Scientist: The target is an acyl dehydratase from Actinomycetes: MTLDTQTYAVTRADLVAYAEASGDHNPIHQDEDVARSVGLPGVIAHGMYTMALAARAVATWFPGAEVVSLGCKFTSPVVVPAEGAVDVVVAGEVKSSEDGLTTVALTVTSAGQKVLGMPKAVVRADG

The starting nanobody, numbered sequentially along its chain, is: EVQLVESGGGVVQPGGSLRLSCVASRIDDDLIFAAWYRQTPGNQRDWLATILGNGYTSYADSVKGRFTVSRDNAKNTVYLQMNSLRPEDTALYYCRDVIHGYWGQGTLVTVSS

Modelled complex:
Amino acid sequence: MTLDTQTYAVTRADLVAYAEASGDHNPIHQDEDVARSVGLPGVIAHGMYTMALAARAVATWFPGAEVVSLGCKFTSPVVVPAEGAVDVVVAGEVKSSEDGLTTVALTVTSAGQKVLGMPKAVVRADG
Amino acid sequence: EVQLVESGGGVVQPGGSLRLSCVASRIDDDLIFAAWYRQTPGNQRDWLATILGNGYTSYADSVKGRFTVSRDNAKNTVYLQMNSLRPEDTALYYCRDVIHGYWGQGTLVTVSS
Repeated sequence: MTLDTQTYAVTRADLVAYAEASGDHNPIHQDEDVARSVGLPGVIAHGMYTMALAARAVATWFPGAEVVSLGCKFTSPVVVPAEGAVDVVVAGEVKSSEDGLTTVALTVTSAGQKVLGMPKAVVRADG
Repeated sequence: EVQLVESGGGVVQPGGSLRLSCVASRIDDDLIFAAWYRQTPGNQRDWLATILGNGYTSYADSVKGRFTVSRDNAKNTVYLQMNSLRPEDTALYYCRDVIHGYWGQGTLVTVSS
């Protein structure tokens, strides 16, 4: 079963807010010169911020359900421009539904590239 | 905790080649975004090359065309192929996890005639 695709616009201000909330002040997420100095193509989103967007998509598809697990590997960065936004697109497909647990295969992309490898969520119906 | 282990350093003549390796010794996280640096005595570490999980690469001007970074995801290993080596390439070479800031202990490359 294919779920409705979710699209999230990500800005530099979102990353500043996330840094404050999470305590992750690594300058590759805010300072363009530092990011480029380590060979990155620009400022990148925190990997955990991208995971949080995937979790938001799951919560949108399955309101009230417990997210039992959300696992993935990071593969490519979400490069966030100095002005405006970049989209993070979260697609989902239900793979199984057994014993009150639903397994969702996710596809998370930005600028046409997968940014999470093998992302998968398992949710439990709220009971 | 992730530990990065560099290897492949040694003594080589000018014009020669070496391949350095960097492997993460604990497999809690993959080595997704890796960089190579080098350091000569009395100087700070100089960035040389970066490779991202999607295969994107970037190089410092001083090594473009001579050095190539690559990865083998099955082995969680990143490589630096160094060709056309010159005496000024003599340095301690470090691998770095760009996301977490971890450094390896370095592998020495000596280029001498």

Colleague: All structures and binding changes here are computed predictions, unconfirmed by measurement.

Scientist: After Leu52Gly and Asn54Phe in the binder's CDR2, does binding go down?

Colleague: Yes, it is predicted to drop. Gly52 loses leucine's nonpolar contact with target Leu40 and Pro77. Phe54 reaches target Phe74 and Lys114 but gives up hydrogen bonds to Thr75 and Gln113. Binder Asp30 also loses its salt bridge to target Lys73.

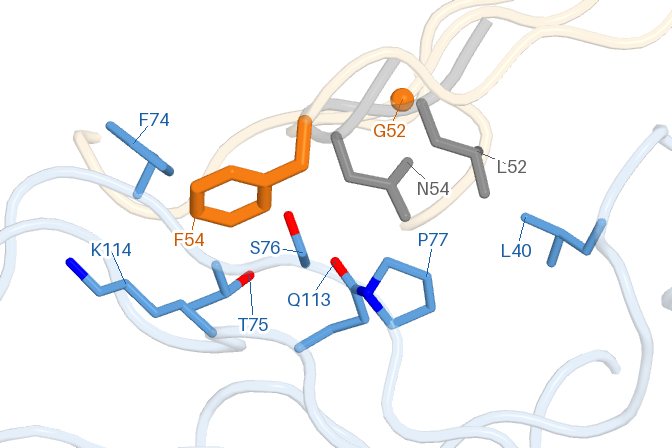
Leu52Gly and Asn54Phe near target Leu40, Thr75 and Pro77, with old side chains gray, new ones orange and target residues blue. The close-ups each come from a single predicted structure, whose polar contacts are dashed; the discussion ignores those that don't recur across predictions.

Scientist: Does binding get worse or better with Ile32Val in CDR1 and Thr50Ser in CDR2?

Colleague: Much worse, the prediction says. Each change removes a methyl group. Val32 only grazes target Phe74 and leaves Thr75, while Ser50 keeps its hydrogen bond to target Val38's backbone but no longer rests against Gly39.

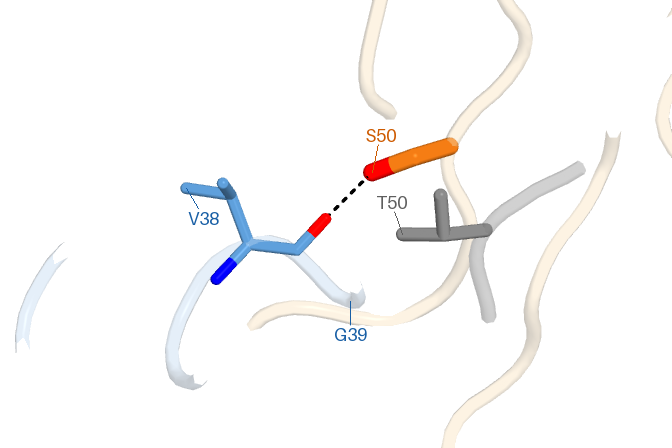
Thr50Ser beside target Val38 and Gly39.

Scientist: Would a Leu52Met mutant beat the best design so far?

Colleague: Probably not; it is predicted to fall short. Methionine keeps target Leu40 and Pro77 and adds Pro41, but binder Val98 loses touch with target Leu40. The flexible chain may cost more to hold still than it gains.

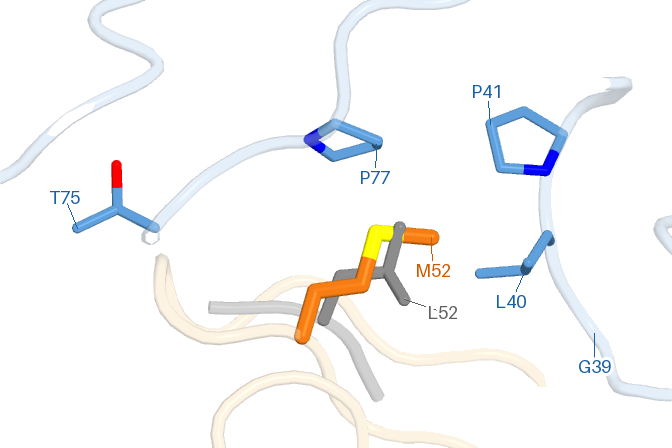
Leu52Met among target Leu40, Pro41 and Pro77.

Scientist: In what direction, if any, would Gly53His with Asn54Thr in CDR2 move binding?

Colleague: Sharply downward, as modelled. Both original residues hydrogen-bond backbone to backbone with target Thr75. The mutant cannot be placed reliably, so its contacts are unknown, but this close approach may leave little room for histidine.

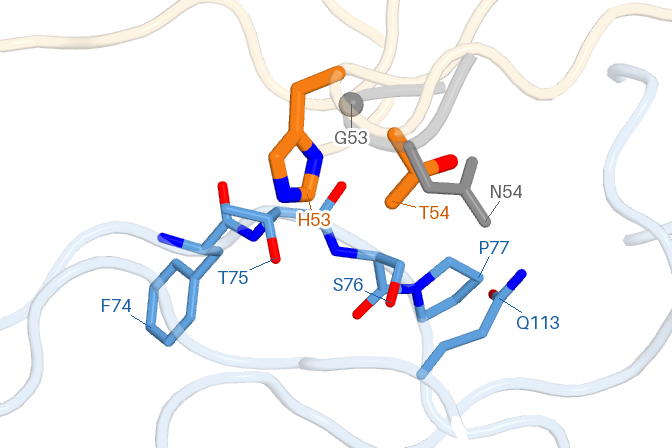
Gly53His and Asn54Thr, laid onto the earlier design's pose, near target Phe74, Thr75 and Ser76.

Scientist: How would Thr50Gln with Leu52Phe change the interaction?

Colleague: It is expected to weaken greatly, with no trustworthy binding arrangement. Larger side chains replace the threonine against target Val38 and Gly39 and the leucine against Leu40 and Pro77. Crowding is plausible, but neither change can be singled out.

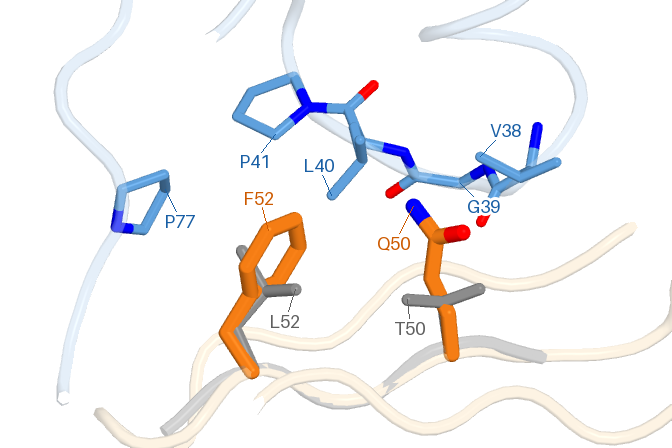
Thr50Gln and Leu52Phe, laid onto the earlier design's pose, near target Val38, Leu40 and Pro77.

Scientist: Could Ile99Thr in CDR3 weaken the interaction?

Colleague: Yes, that is the prediction. The backbone hydrogen bond to target Asn26 survives, but binder Asn54 loses its bond to target Thr75, and binder Val98 leaves target Leu40. The contacts don't explain how the smaller, polar residue causes this.

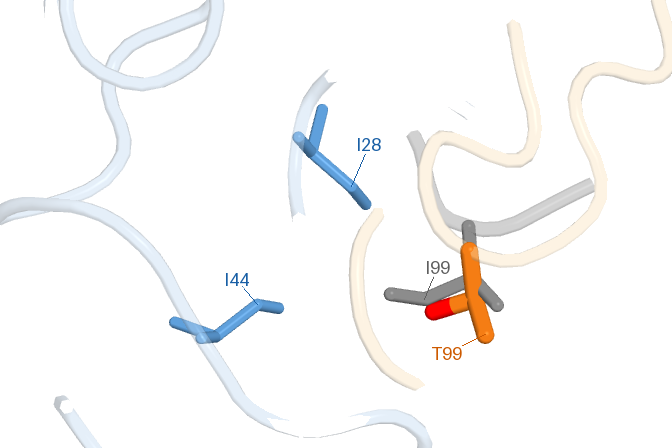
Ile99Thr near target Ile28 and Ile44.

Scientist: With Val98Met next door, does binding go down?

Colleague: Yes, in the prediction it does. Valine touches target Val38 and Leu40, whereas methionine keeps only Val38, and binder Ile99 loses its bond to target Asn26. A short, branched side chain seems to seat CDR3 better.

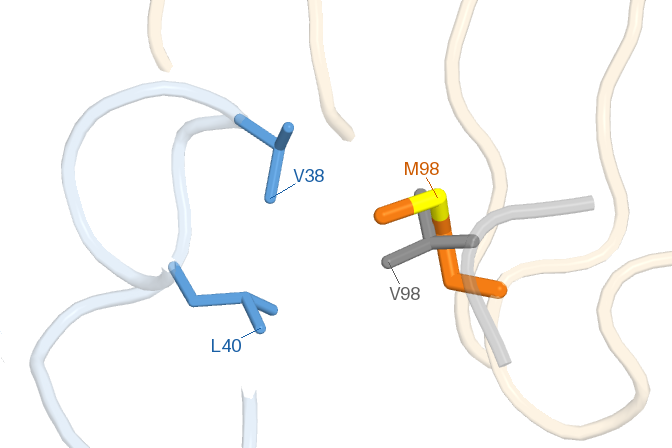
Val98Met beside target Val38 and Leu40.

Scientist: Is binding worse or better with Leu52Glu?

Colleague: Far worse, by prediction, and the mutant's placement is uncertain. Leucine lies against target Leu40 and Pro77, which probably offer a charged group nothing in return for the water it sheds.

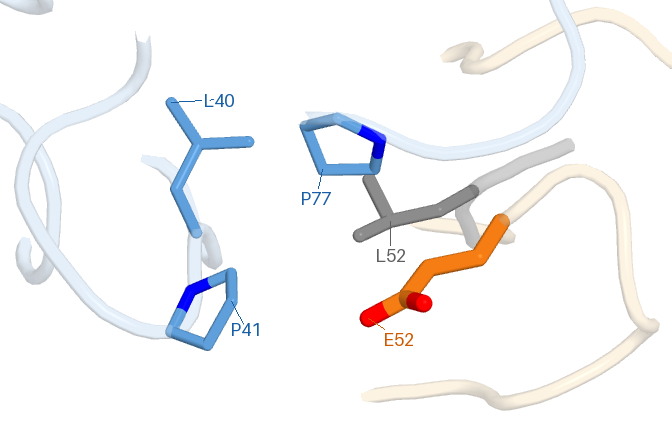
Leu52Glu near target Leu40, Pro41 and Pro77.

Scientist: Would Thr50His with Ser58Asn, both in CDR2, beat the best design so far?

Colleague: No, it is predicted to fall far short. The original hydroxyls hydrogen-bond to the backbone of target Val38 and Gly39. No dependable arrangement emerges for the mutant; larger side chains may not fit so close to that backbone.

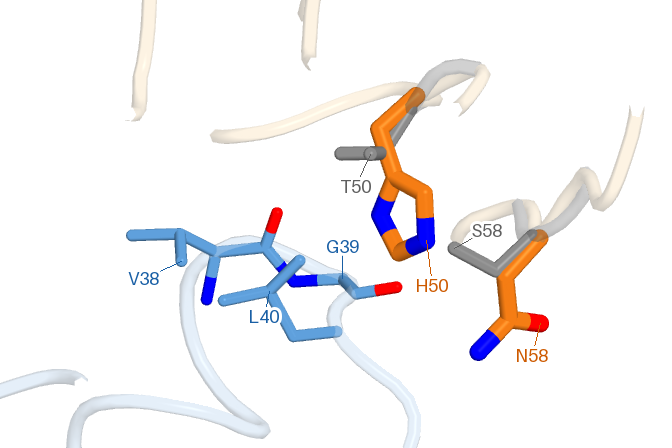
Thr50His and Ser58Asn, laid onto the earlier design's pose, near target Val38, Gly39 and Leu40.

Scientist: Which way would Phe33Met in CDR1 move binding?

Colleague: Steeply downward, in the model. The ring touches target Ile44, Ser76 and Pro77, while methionine reaches only Leu40. Binder Ile32 and Thr50 lose contacts too, so the surrounding fit apparently suffers. The start remains the best design so far.

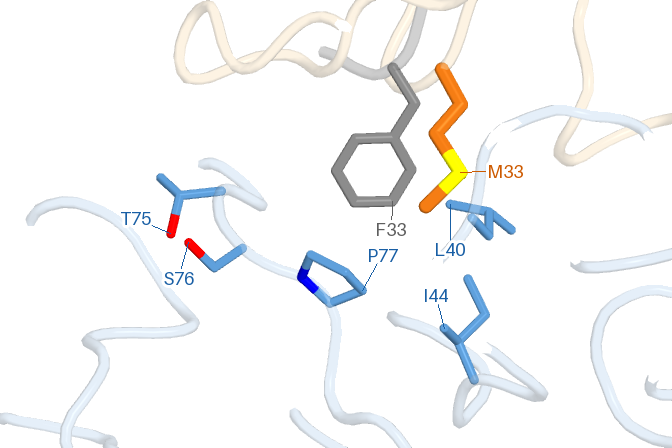
Phe33Met among target Leu40, Ile44, Ser76 and Pro77.

Scientist: How would Leu52Phe with Tyr56Phe, both in CDR2, change the interaction?

Colleague: They are predicted to strengthen it, and both carry forward. The binder shifts, with Phe52 against target Ser76 and Pro77. Tyr56 touches only target Pro41, but Phe56 adds Leu40, Pro77 and a backbone hydrogen bond to Thr75. Binder Phe33 moves from target Ile44 to Ile28 and Leu40, and the Asp30 salt bridge to target Lys73 is lost. Phe52 fares very differently alongside Gln50, so its effect seems to depend on its neighbours.

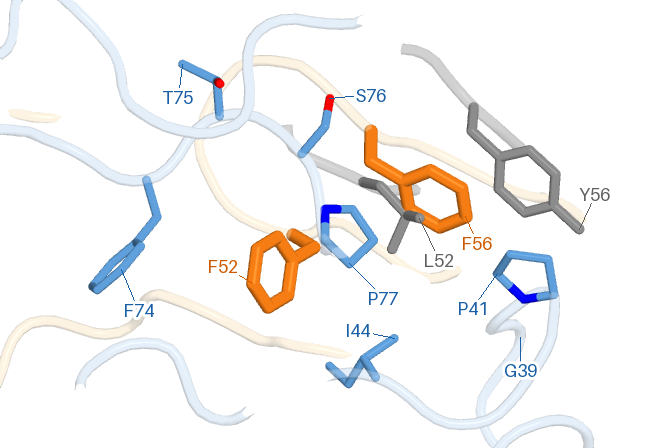
Leu52Phe and Tyr56Phe near target Pro41, Thr75, Ser76 and Pro77.

Scientist: Could adding Gly53Ser and Asn54Gln weaken the interaction?

Colleague: Yes, the predicted loss is large. Gly53 now only skims target Phe74 and Thr75, and serine adds a hydrogen bond to Phe74's backbone. However, Gln54 trades its backbone bond with Phe74 for contact with Thr75, and binder Gly55 loses its backbone bond to target Thr75. Broken backbone pairing probably outweighs the gains.

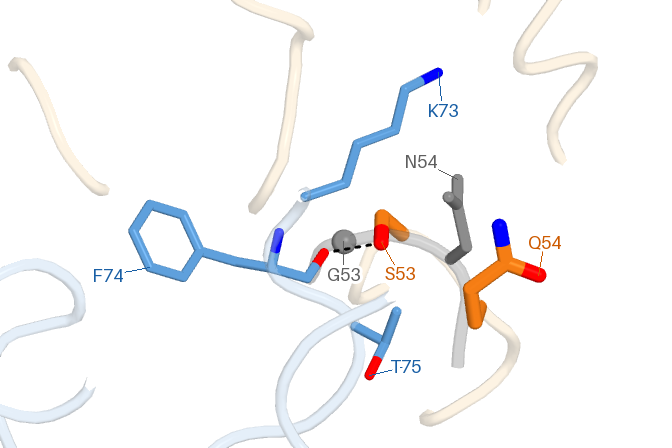
Gly53Ser and Asn54Gln beside target Lys73, Phe74 and Thr75.

Scientist: After Gly101Glu in CDR3, does binding go down?

Colleague: Yes, it is computed to fall a long way. Glycine makes no lasting contact, whereas glutamate meets target Asn26. The binder shifts, and its Asn54 loses the backbone bond to target Phe74. The added side chain may push CDR2 out of alignment.

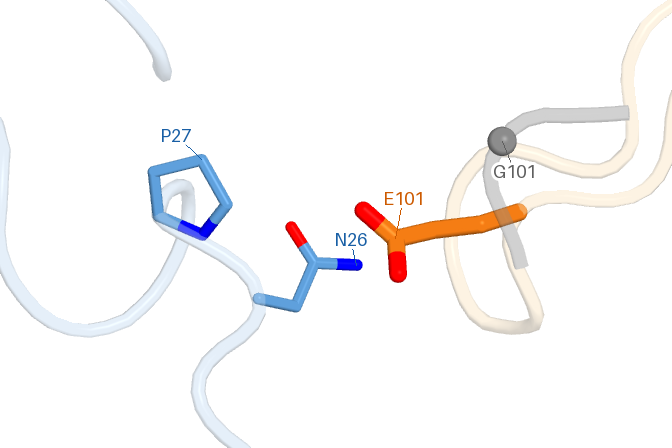
Gly101Glu near target Asn26 and Pro27.

Scientist: Does binding get worse or better with Phe33Tyr in CDR1 and Gly55Arg in CDR2?

Colleague: Worse, according to the prediction. Tyr33 keeps target Ile28 and Leu40 and swaps nonpolar contact with Val38 for a hydrogen bond to its backbone. Arg55 keeps the backbone bond to target Thr75 and also leans against it. These contacts don't account for the decline.

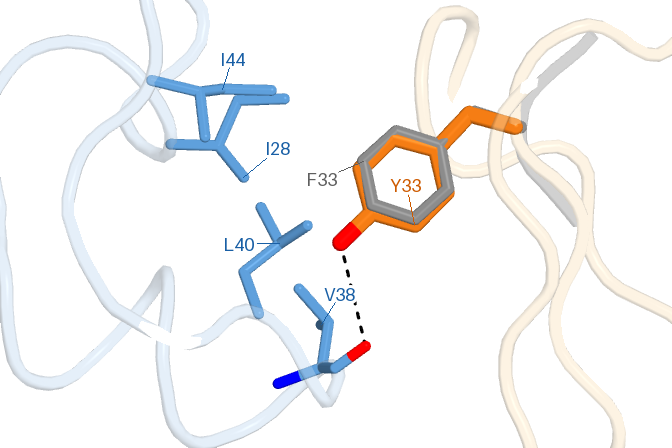
Phe33Tyr among target Ile28, Val38, Leu40 and Ile44.

Scientist: Would Asn54Glu with Gly55Asp in CDR2 beat the best design so far?

Colleague: Yes, it is predicted to, and both changes stay. The backbone bonds to target Phe74 and Thr75 persist, and both new residues add contact with Thr75. Their negative charge may suit nearby target Lys73 and Lys114, although neither forms a salt bridge.

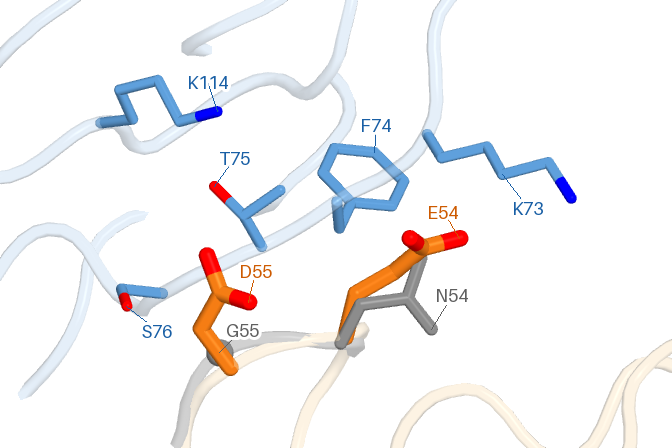
Asn54Glu and Gly55Asp near target Lys73, Phe74, Thr75 and Lys114.

Scientist: In what direction would Phe33Leu in CDR1 move binding?

Colleague: Upward, as modelled, so it is kept. Leucine gives up target Ile28 but retains Leu40. Binder Phe52 gains target Phe74 and Thr75, and binder Thr50 gains target Gly39, suggesting that the compact side chain lets CDR2 settle closer. Methionine also touches only Leu40 yet fares badly in the starting design, so shape or surroundings may matter.

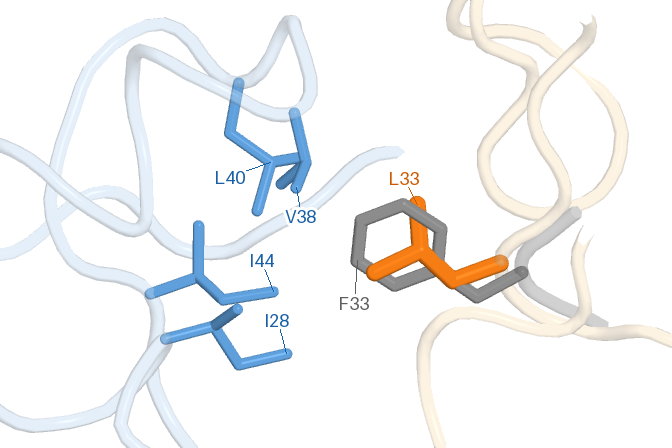
Phe33Leu among target Ile28, Val38, Leu40 and Ile44.

Scientist: Which design is best overall?

Colleague: The one combining Phe33Leu, Leu52Phe, Asn54Glu, Gly55Asp and Tyr56Phe. It is predicted to bind far better than the start, with a confidently modelled interface that again includes the salt bridge from binder Asp30 to target Lys73.

Its sequence is: EVQLVESGGGVVQPGGSLRLSCVASRIDDDLILAAWYRQTPGNQRDWLATIFGEDFTSYADSVKGRFTVSRDNAKNTVYLQMNSLRPEDTALYYCRDVIHGYWGQGTLVTVSS

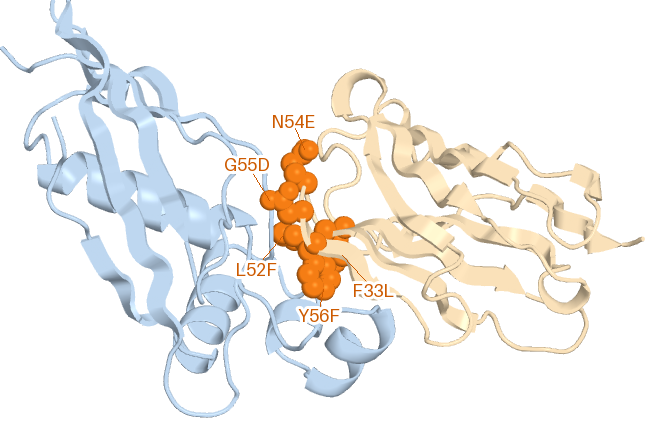
The final complex, with the target pale blue, the binder pale orange and side chains that differ from the start as orange spheres.

Scientist: What does this target want from a binder?

Colleague: The predictions favor CDR2 backbone pairing with the target's Phe74 and Thr75, through acidic residues at binder positions 54 and 55, with glycine kept at 53. They favor phenylalanines at binder 52 and 56, together covering target Pro41, Ile44 and Pro77, and in that setting leucine at 33 against target Leu40.

Small hydroxyl residues, binder Thr50 and Ser58, suit the backbone at target Val38 and Gly39, where framework Trp47 also rests. Binder Ile32 covers target Phe74, while Val98 and Ile99 hold CDR3 against target Asn26.

The predictions argue against glutamate at binder 52 or 101, methionine at 33, 52 or 98, and threonine at 99. Replacing Thr50 or Gly53 also looks costly, though those changes only appear in pairs. An extra contact seems a poor trade when it disturbs the backbone hydrogen bonds.